The target was a bacterial putative pre-16S rRNA nuclease, with the sequence: MSKIMALDLGDQWVGIALTDESCLIARPLTTVQTSELTAFLKNIITQETLQCIIVGHPRTMAGRESEQTRKIITQKENLEKEFTSIPFLLWDERLSSQRAQTLGPQKNKEEKLRSHARAAAFILDSYISYLQTTKGNSNDY

The starting design was a 68-residue minibinder: QNFTVEDYELFFENLFLKVKEGAKRKRLEQIFNAFMRFIEENGLEKEKELLRMAREARRLVESVPANQ

Folding the sequences together gives this model.
Amino acid sequence: MSKIMALDLGDQWVGIALTDESCLIARPLTTVQTSELTAFLKNIITQETLQCIIVGHPRTMAGRESEQTRKIITQKENLEKEFTSIPFLLWDERLSSQRAQTLGPQKNKEEKLRSHARAAAFILDSYISYLQTTKGNSNDY
Amino acid sequence: QNFTVEDYELFFENLFLKVKEGAKRKRLEQIFNAFMRFIEENGLEKEKELLRMAREARRLVESVPANQ
């Protein structure tokens, strides 16, 4: 069986979440510096089988792209060039970072970094919910 | 797959954010309470059963009301 990963891409930090092998539970995995993301992914794909990588895509309430959204799309496209065997999917997560931060104030750097991984887990949970809803208890994809 | 109690708690927290009130909320609370009692009694080693209960919770939250 294969897992799904989610990325919360940022200028300095990337939050990372991973599912179980049944794609039921999204857990926060880690946070890495953006410059280290490619090396992290190269290493983890030797240990895990990923069916896809979900990239969080913040949209405004009007659905318009922002400068941050364009940066995320460019980052995703650069990763796709490096990891051609794994599908990358954009996923709407307009409130994920806000939801993770409302879980409590971040008191130190380590907790601040964990909030990025929690945001990625929220993105991933949202995608899992979509899959369960579109499958409708059928055996279809 | 060594999920921590915190991993499972985050999973249920995300479900609770989707269901704020009503019969679906009450049922979700029942599943969560049974889930946490199961961990208290058995620890985390019976992961198959924990995942079964988690799947039940997600299916409940994601079921479509007849009149949506």

The site combined a target loop bearing D20, L24 and I25, the adjoining strand with R27 and P28, and a helical surface including R99, F122, D125, I128, S129 and Q132. The binder met it with its N-terminal loop and its first and third helices. All structures and effects described here came from prediction and may differ from real binding. Each design was compared with the current lead, initially the starting sequence.

The variant with L to G at position 51 was predicted to perform worse than the current lead. The leucine, in the third helix, had rested against target L24 and I25, which glycine only grazed. The binder shifted, gaining N-terminal contacts but bringing its K18 near the like-charged target R99. Loss of hydrophobic cover probably contributed.

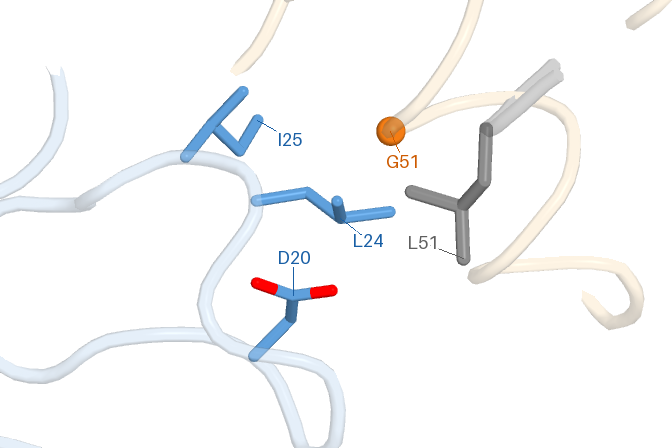
L to G at position 51 near target D20, L24 and I25, with the old side chain in gray, the new in orange and target residues in blue. In every panel, a dashed line is a polar contact in that particular model; the description keeps to bonds found in a majority of the models.

Changing E to D at position 21 seemed neutral for predicted binding, and the lead was unchanged. Neither acidic side chain made a lasting target contact from this loop position.

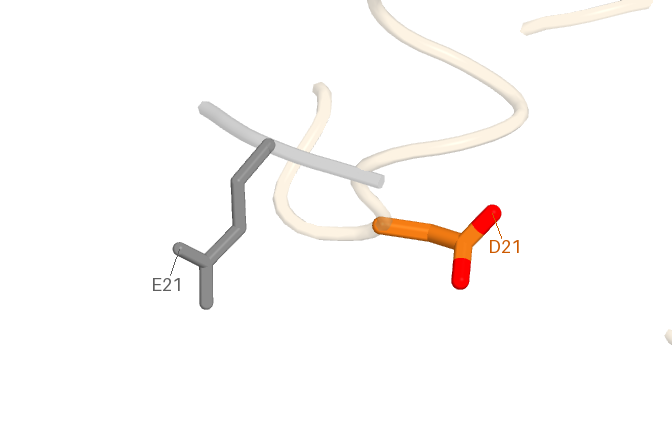
E to D at position 21, with the old binder overlaid on the new pose and no target residue close enough to draw.

The design combining F to P at position 3 with R to E at position 59 was expected to bind less avidly than the current lead. Binder F3, in the N-terminal loop, had lain against target D20, I25 and R27, whereas R59, in the third helix, had no persistent partner. The variant could not be placed reliably, and the two effects could not be separated.

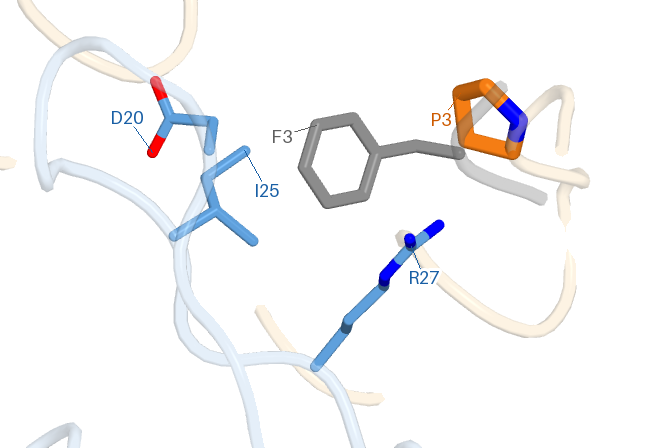
F to P at position 3, overlaid on the earlier pose beside target D20, I25 and R27.

The variant with F to E at position 3 showed far poorer predicted binding. Its placement was also uncertain. A carboxylate would plausibly be a poor substitute for a nonpolar ring beside the target's hydrophobic I25 and acidic D20, even with R27 nearby.

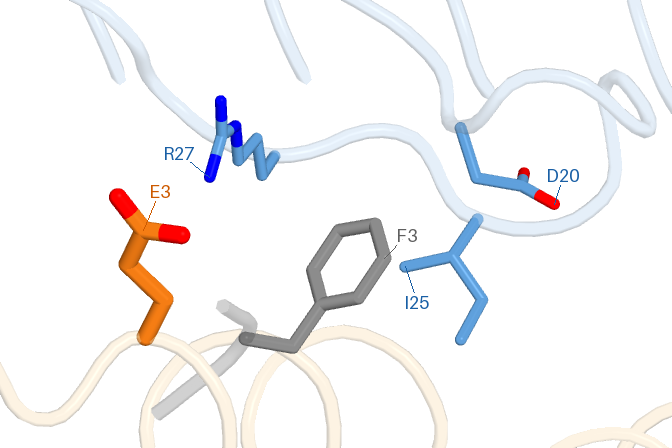
F to E at position 3, overlaid on the earlier pose beside target D20, I25 and R27.

With L to R at position 10, the binder gripped the target worse in the model. This first-helix leucine had covered target P28, and no dependable binding arrangement emerged with arginine. A charged group may have been unsuitable against the nonpolar proline ring.

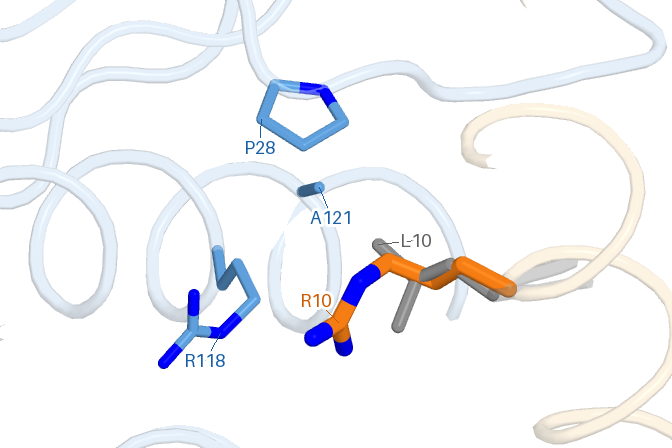
L to R at position 10 near target P28, R118 and A121.

With R to E at position 59 alone, the binder's hold was predicted to tighten, and this design became the current lead. The glutamate only brushed target Q132, too little to explain the gain. The result implicated the proline at position 3 in the earlier double mutant's decline.

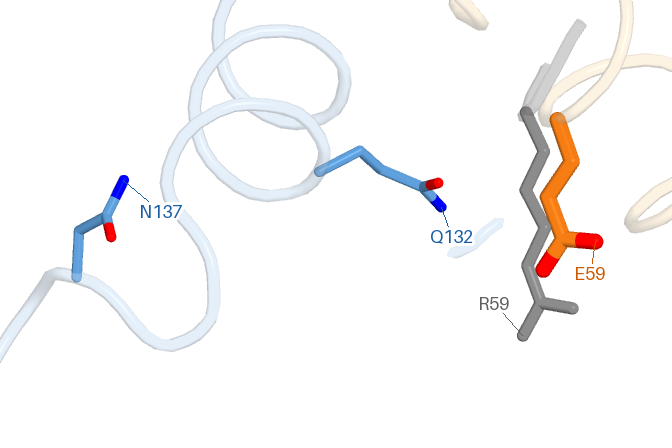
R to E at position 59 near target Q132 and N137.

The variant with R to K at position 58 was computed to perform far worse than the current lead. From the third helix, the arginine had hydrogen-bonded to the backbone of target L24, formed a salt bridge with D125 and lain against L24, I128 and Q132. Lysine retained only the L24 interactions, and a new salt bridge from binder E6 to target R114 did not compensate. Positive charge alone was apparently insufficient without arginine's broad guanidinium group.

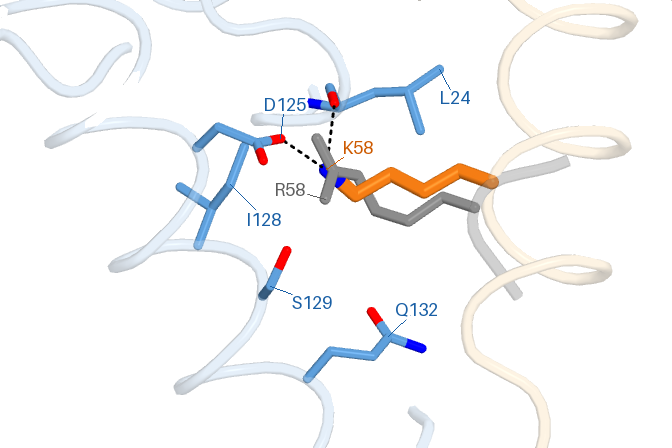
R to K at position 58 near target L24, D125, I128, S129 and Q132.

Changing K to T at position 18 appeared to hurt predicted binding greatly. The lysine had reached from the first helix to form a salt bridge with target D125. The short, neutral threonine had no lasting partner, and binder L51 also lost contact with target L24.

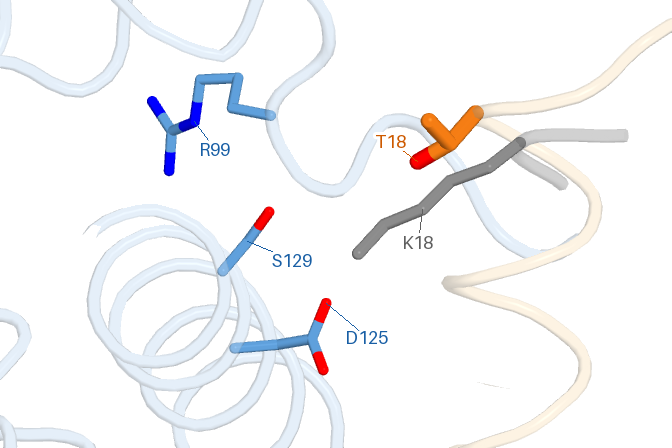
K to T at position 18 near target R99, D125 and S129.

The mutant with K to S at position 18 was expected to bind far less avidly than the current lead. It could not be positioned with confidence. Serine, like threonine, lacked the length and charge to pair with target D125, suggesting that this salt bridge was important.

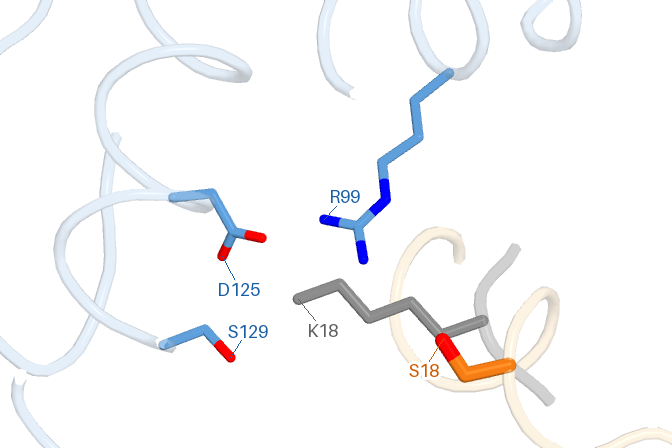
K to S at position 18 near target R99, D125 and S129.

The design combining F to P at position 3 with N to M at position 14 showed poorer predicted binding. In the current lead, binder N14, in the first helix, had touched target F122, and methionine extended this to A121 and D125. However, the binder adopted a different orientation, in which proline gave up target D20 and I25 and only skimmed R27. Neither mutation's contribution was isolated.

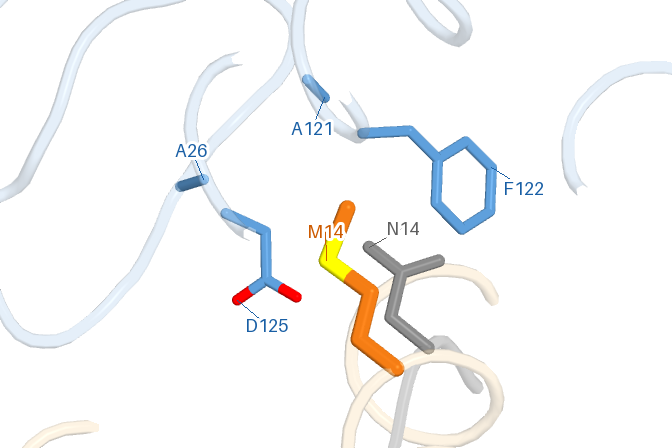
N to M at position 14 near target A26, A121, F122 and D125.

With A to L at position 54, the modelled grip on the target was worse. This third-helix alanine had sat at the edge of target L24 and I25. Leucine pressed against I25, but binder L51 lost that contact and binder R58 no longer nestled against L24. The larger side chain probably crowded its neighbours.

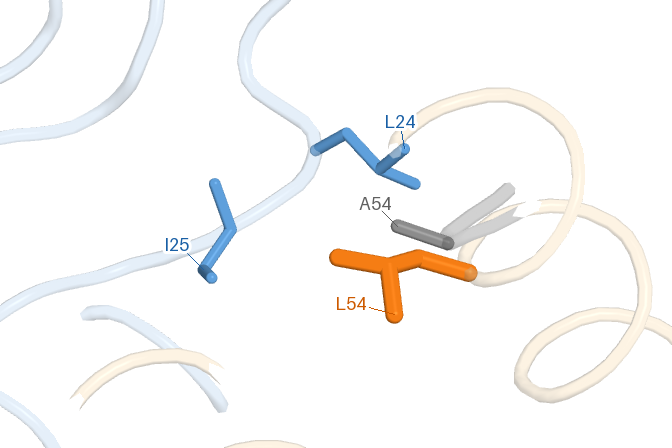
A to L at position 54 near target L24 and I25.

With F to P at position 3 and E to D at position 21 together, the hold was predicted to tighten, and both mutations joined E59 in the current lead. Here proline preserved the contacts with target D20, I25 and R27. Target R27 also gained a backbone hydrogen bond with binder Q1 and a salt bridge with binder D7, although binder R58 lost its packing against L24. Proline may have organized the N-terminus, but it could not be credited alone: it had appeared in poorer designs that retained E21. Binder D21 still had no steady target contact, leaving its role unexplained.

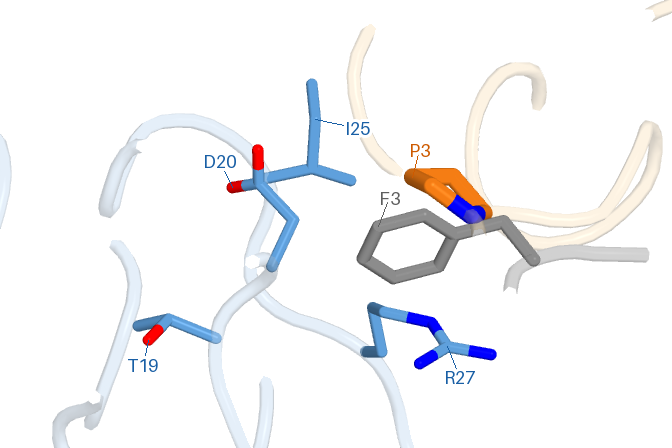
F to P at position 3 near target T19, D20, I25 and R27.

The variant with R to V at position 55 was predicted to perform worse than the current lead. Both residues contacted target L24 from the third helix, but in the variant binder E47 lay near the like-charged target D20. That repulsion, or valine's lower helix propensity, may have contributed.

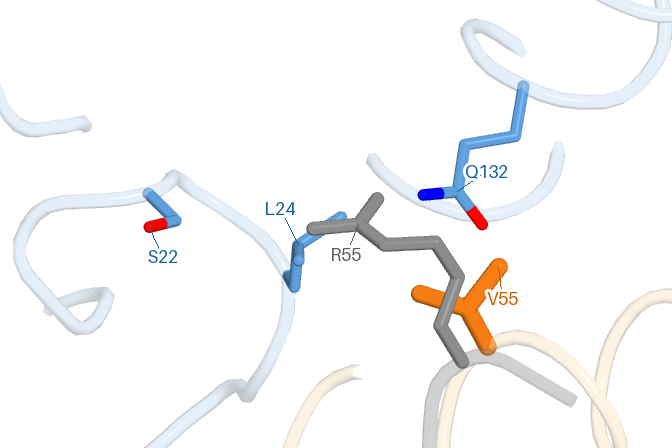
R to V at position 55 near target S22, L24 and Q132.

Combining D to N at position 7 with L to M at position 51 seemed to hurt predicted binding severely. The neutral asparagine, in the first helix, stayed against target R27 but lost the salt bridge, and the backbone hydrogen bond between binder N2 and R27 also disappeared. Methionine kept target L24 and I25 and added D20. Weaker engagement of R27 was a plausible cause, although neither mutation was tested alone.

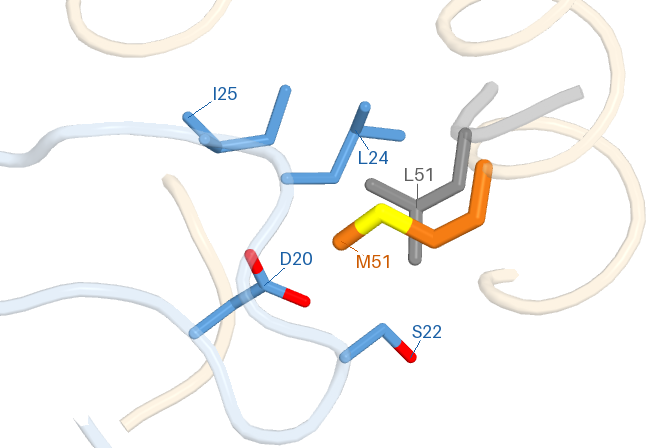
L to M at position 51 near target D20, S22, L24 and I25.

The mutant with R to T at position 58 was expected to bind far less avidly than the current lead. Threonine made only glancing contact with target L24 and Q132, losing the backbone hydrogen bond, the D125 salt bridge and the I128 contact. It was presumably too short to span the site.

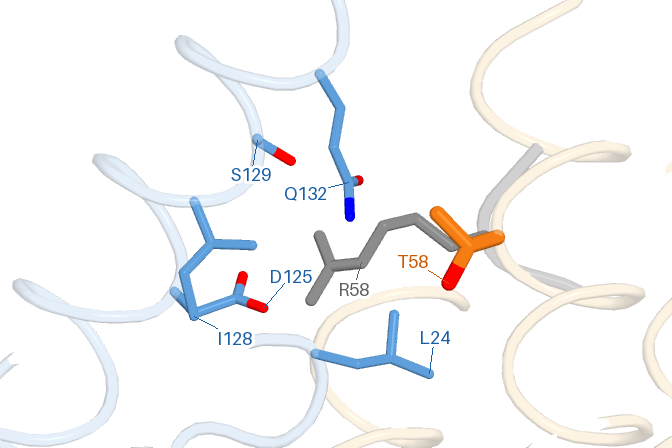
R to T at position 58 near target L24, D125, I128, S129 and Q132.

The variant with R to I at position 58 showed far poorer predicted binding. Isoleucine retained only the contact with target Q132, and binder E47 again approached target D20. Like lysine and threonine, it lost the D125 salt bridge, supporting a specific need for arginine.

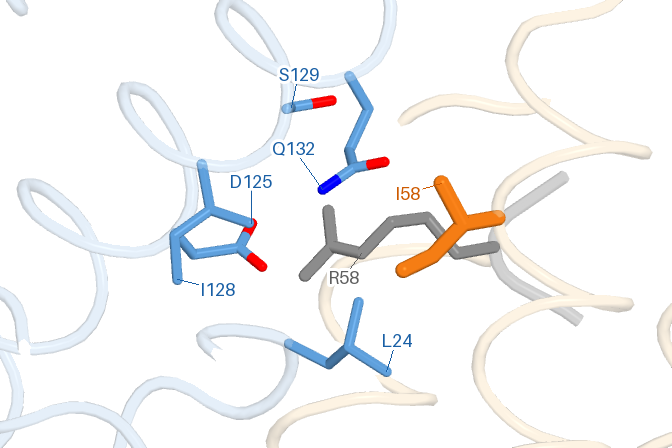
R to I at position 58 near target L24, D125, I128, S129 and Q132.

With N to M at position 14 alone, the binder gripped the target better in the model, and the mutation was kept. Methionine maintained the contact with target F122 and added D125, while binder L17 also came against F122. A flexible, nonpolar side chain probably suited this aromatic surface better than an amide. The earlier design with P3 and M14 had differed only in having E21, so these mutations appeared to depend on context.

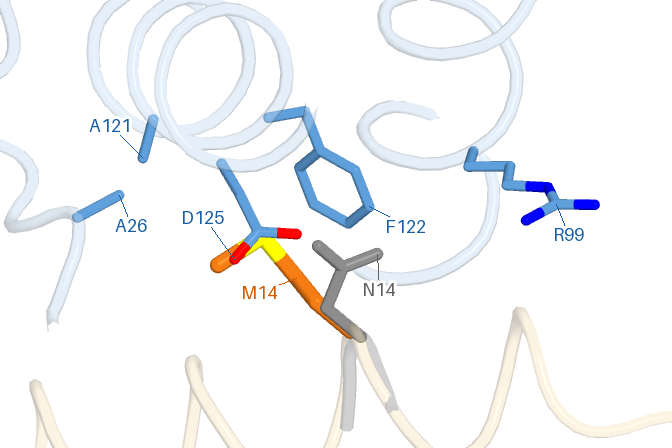
N to M at position 14 near target A26, R99, A121, F122 and D125.

This design, carrying P3, M14, D21 and E59, was the best overall, with a confidently modelled interface and far better predicted binding than the starting design. Its sequence was: QNPTVEDYELFFEMLFLKVKDGAKRKRLEQIFNAFMRFIEENGLEKEKELLRMAREARELVESVPANQ

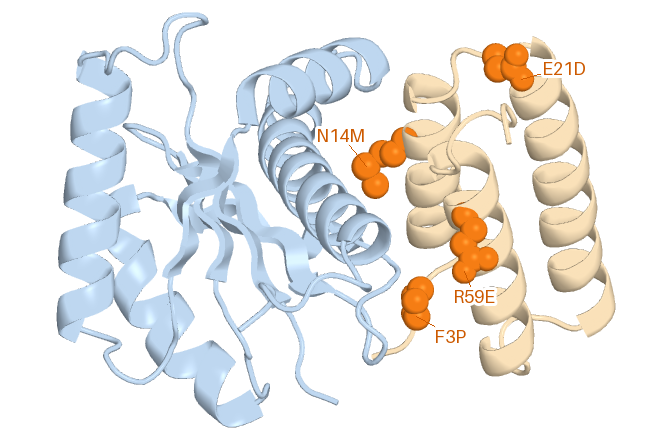
The final complex, with the target in pale blue, the binder in pale orange and the side chains that differ from the start as orange spheres.

Overall, the predictions favored a binder that engaged target D125 through both K18 and R58, with the arginine also reaching the target's L24 backbone, I128 and Q132. They favored nonpolar cover from L51 on target I25, L10 on P28 and M14 on F122, with a small residue at position 54 and arginine over valine at 55. Target R27 was held by the binder's N-terminal backbone and an acidic D7, although the value of that charge was not isolated. Glutamate was preferred at position 59, and proline at position 3 was favored only in designs that also had D21. The changes to avoid were replacing R58, even with lysine, putting short neutral residues at 18, introducing glutamate at 3 or arginine at 10, removing the side chain at 51 and adding bulk at 54.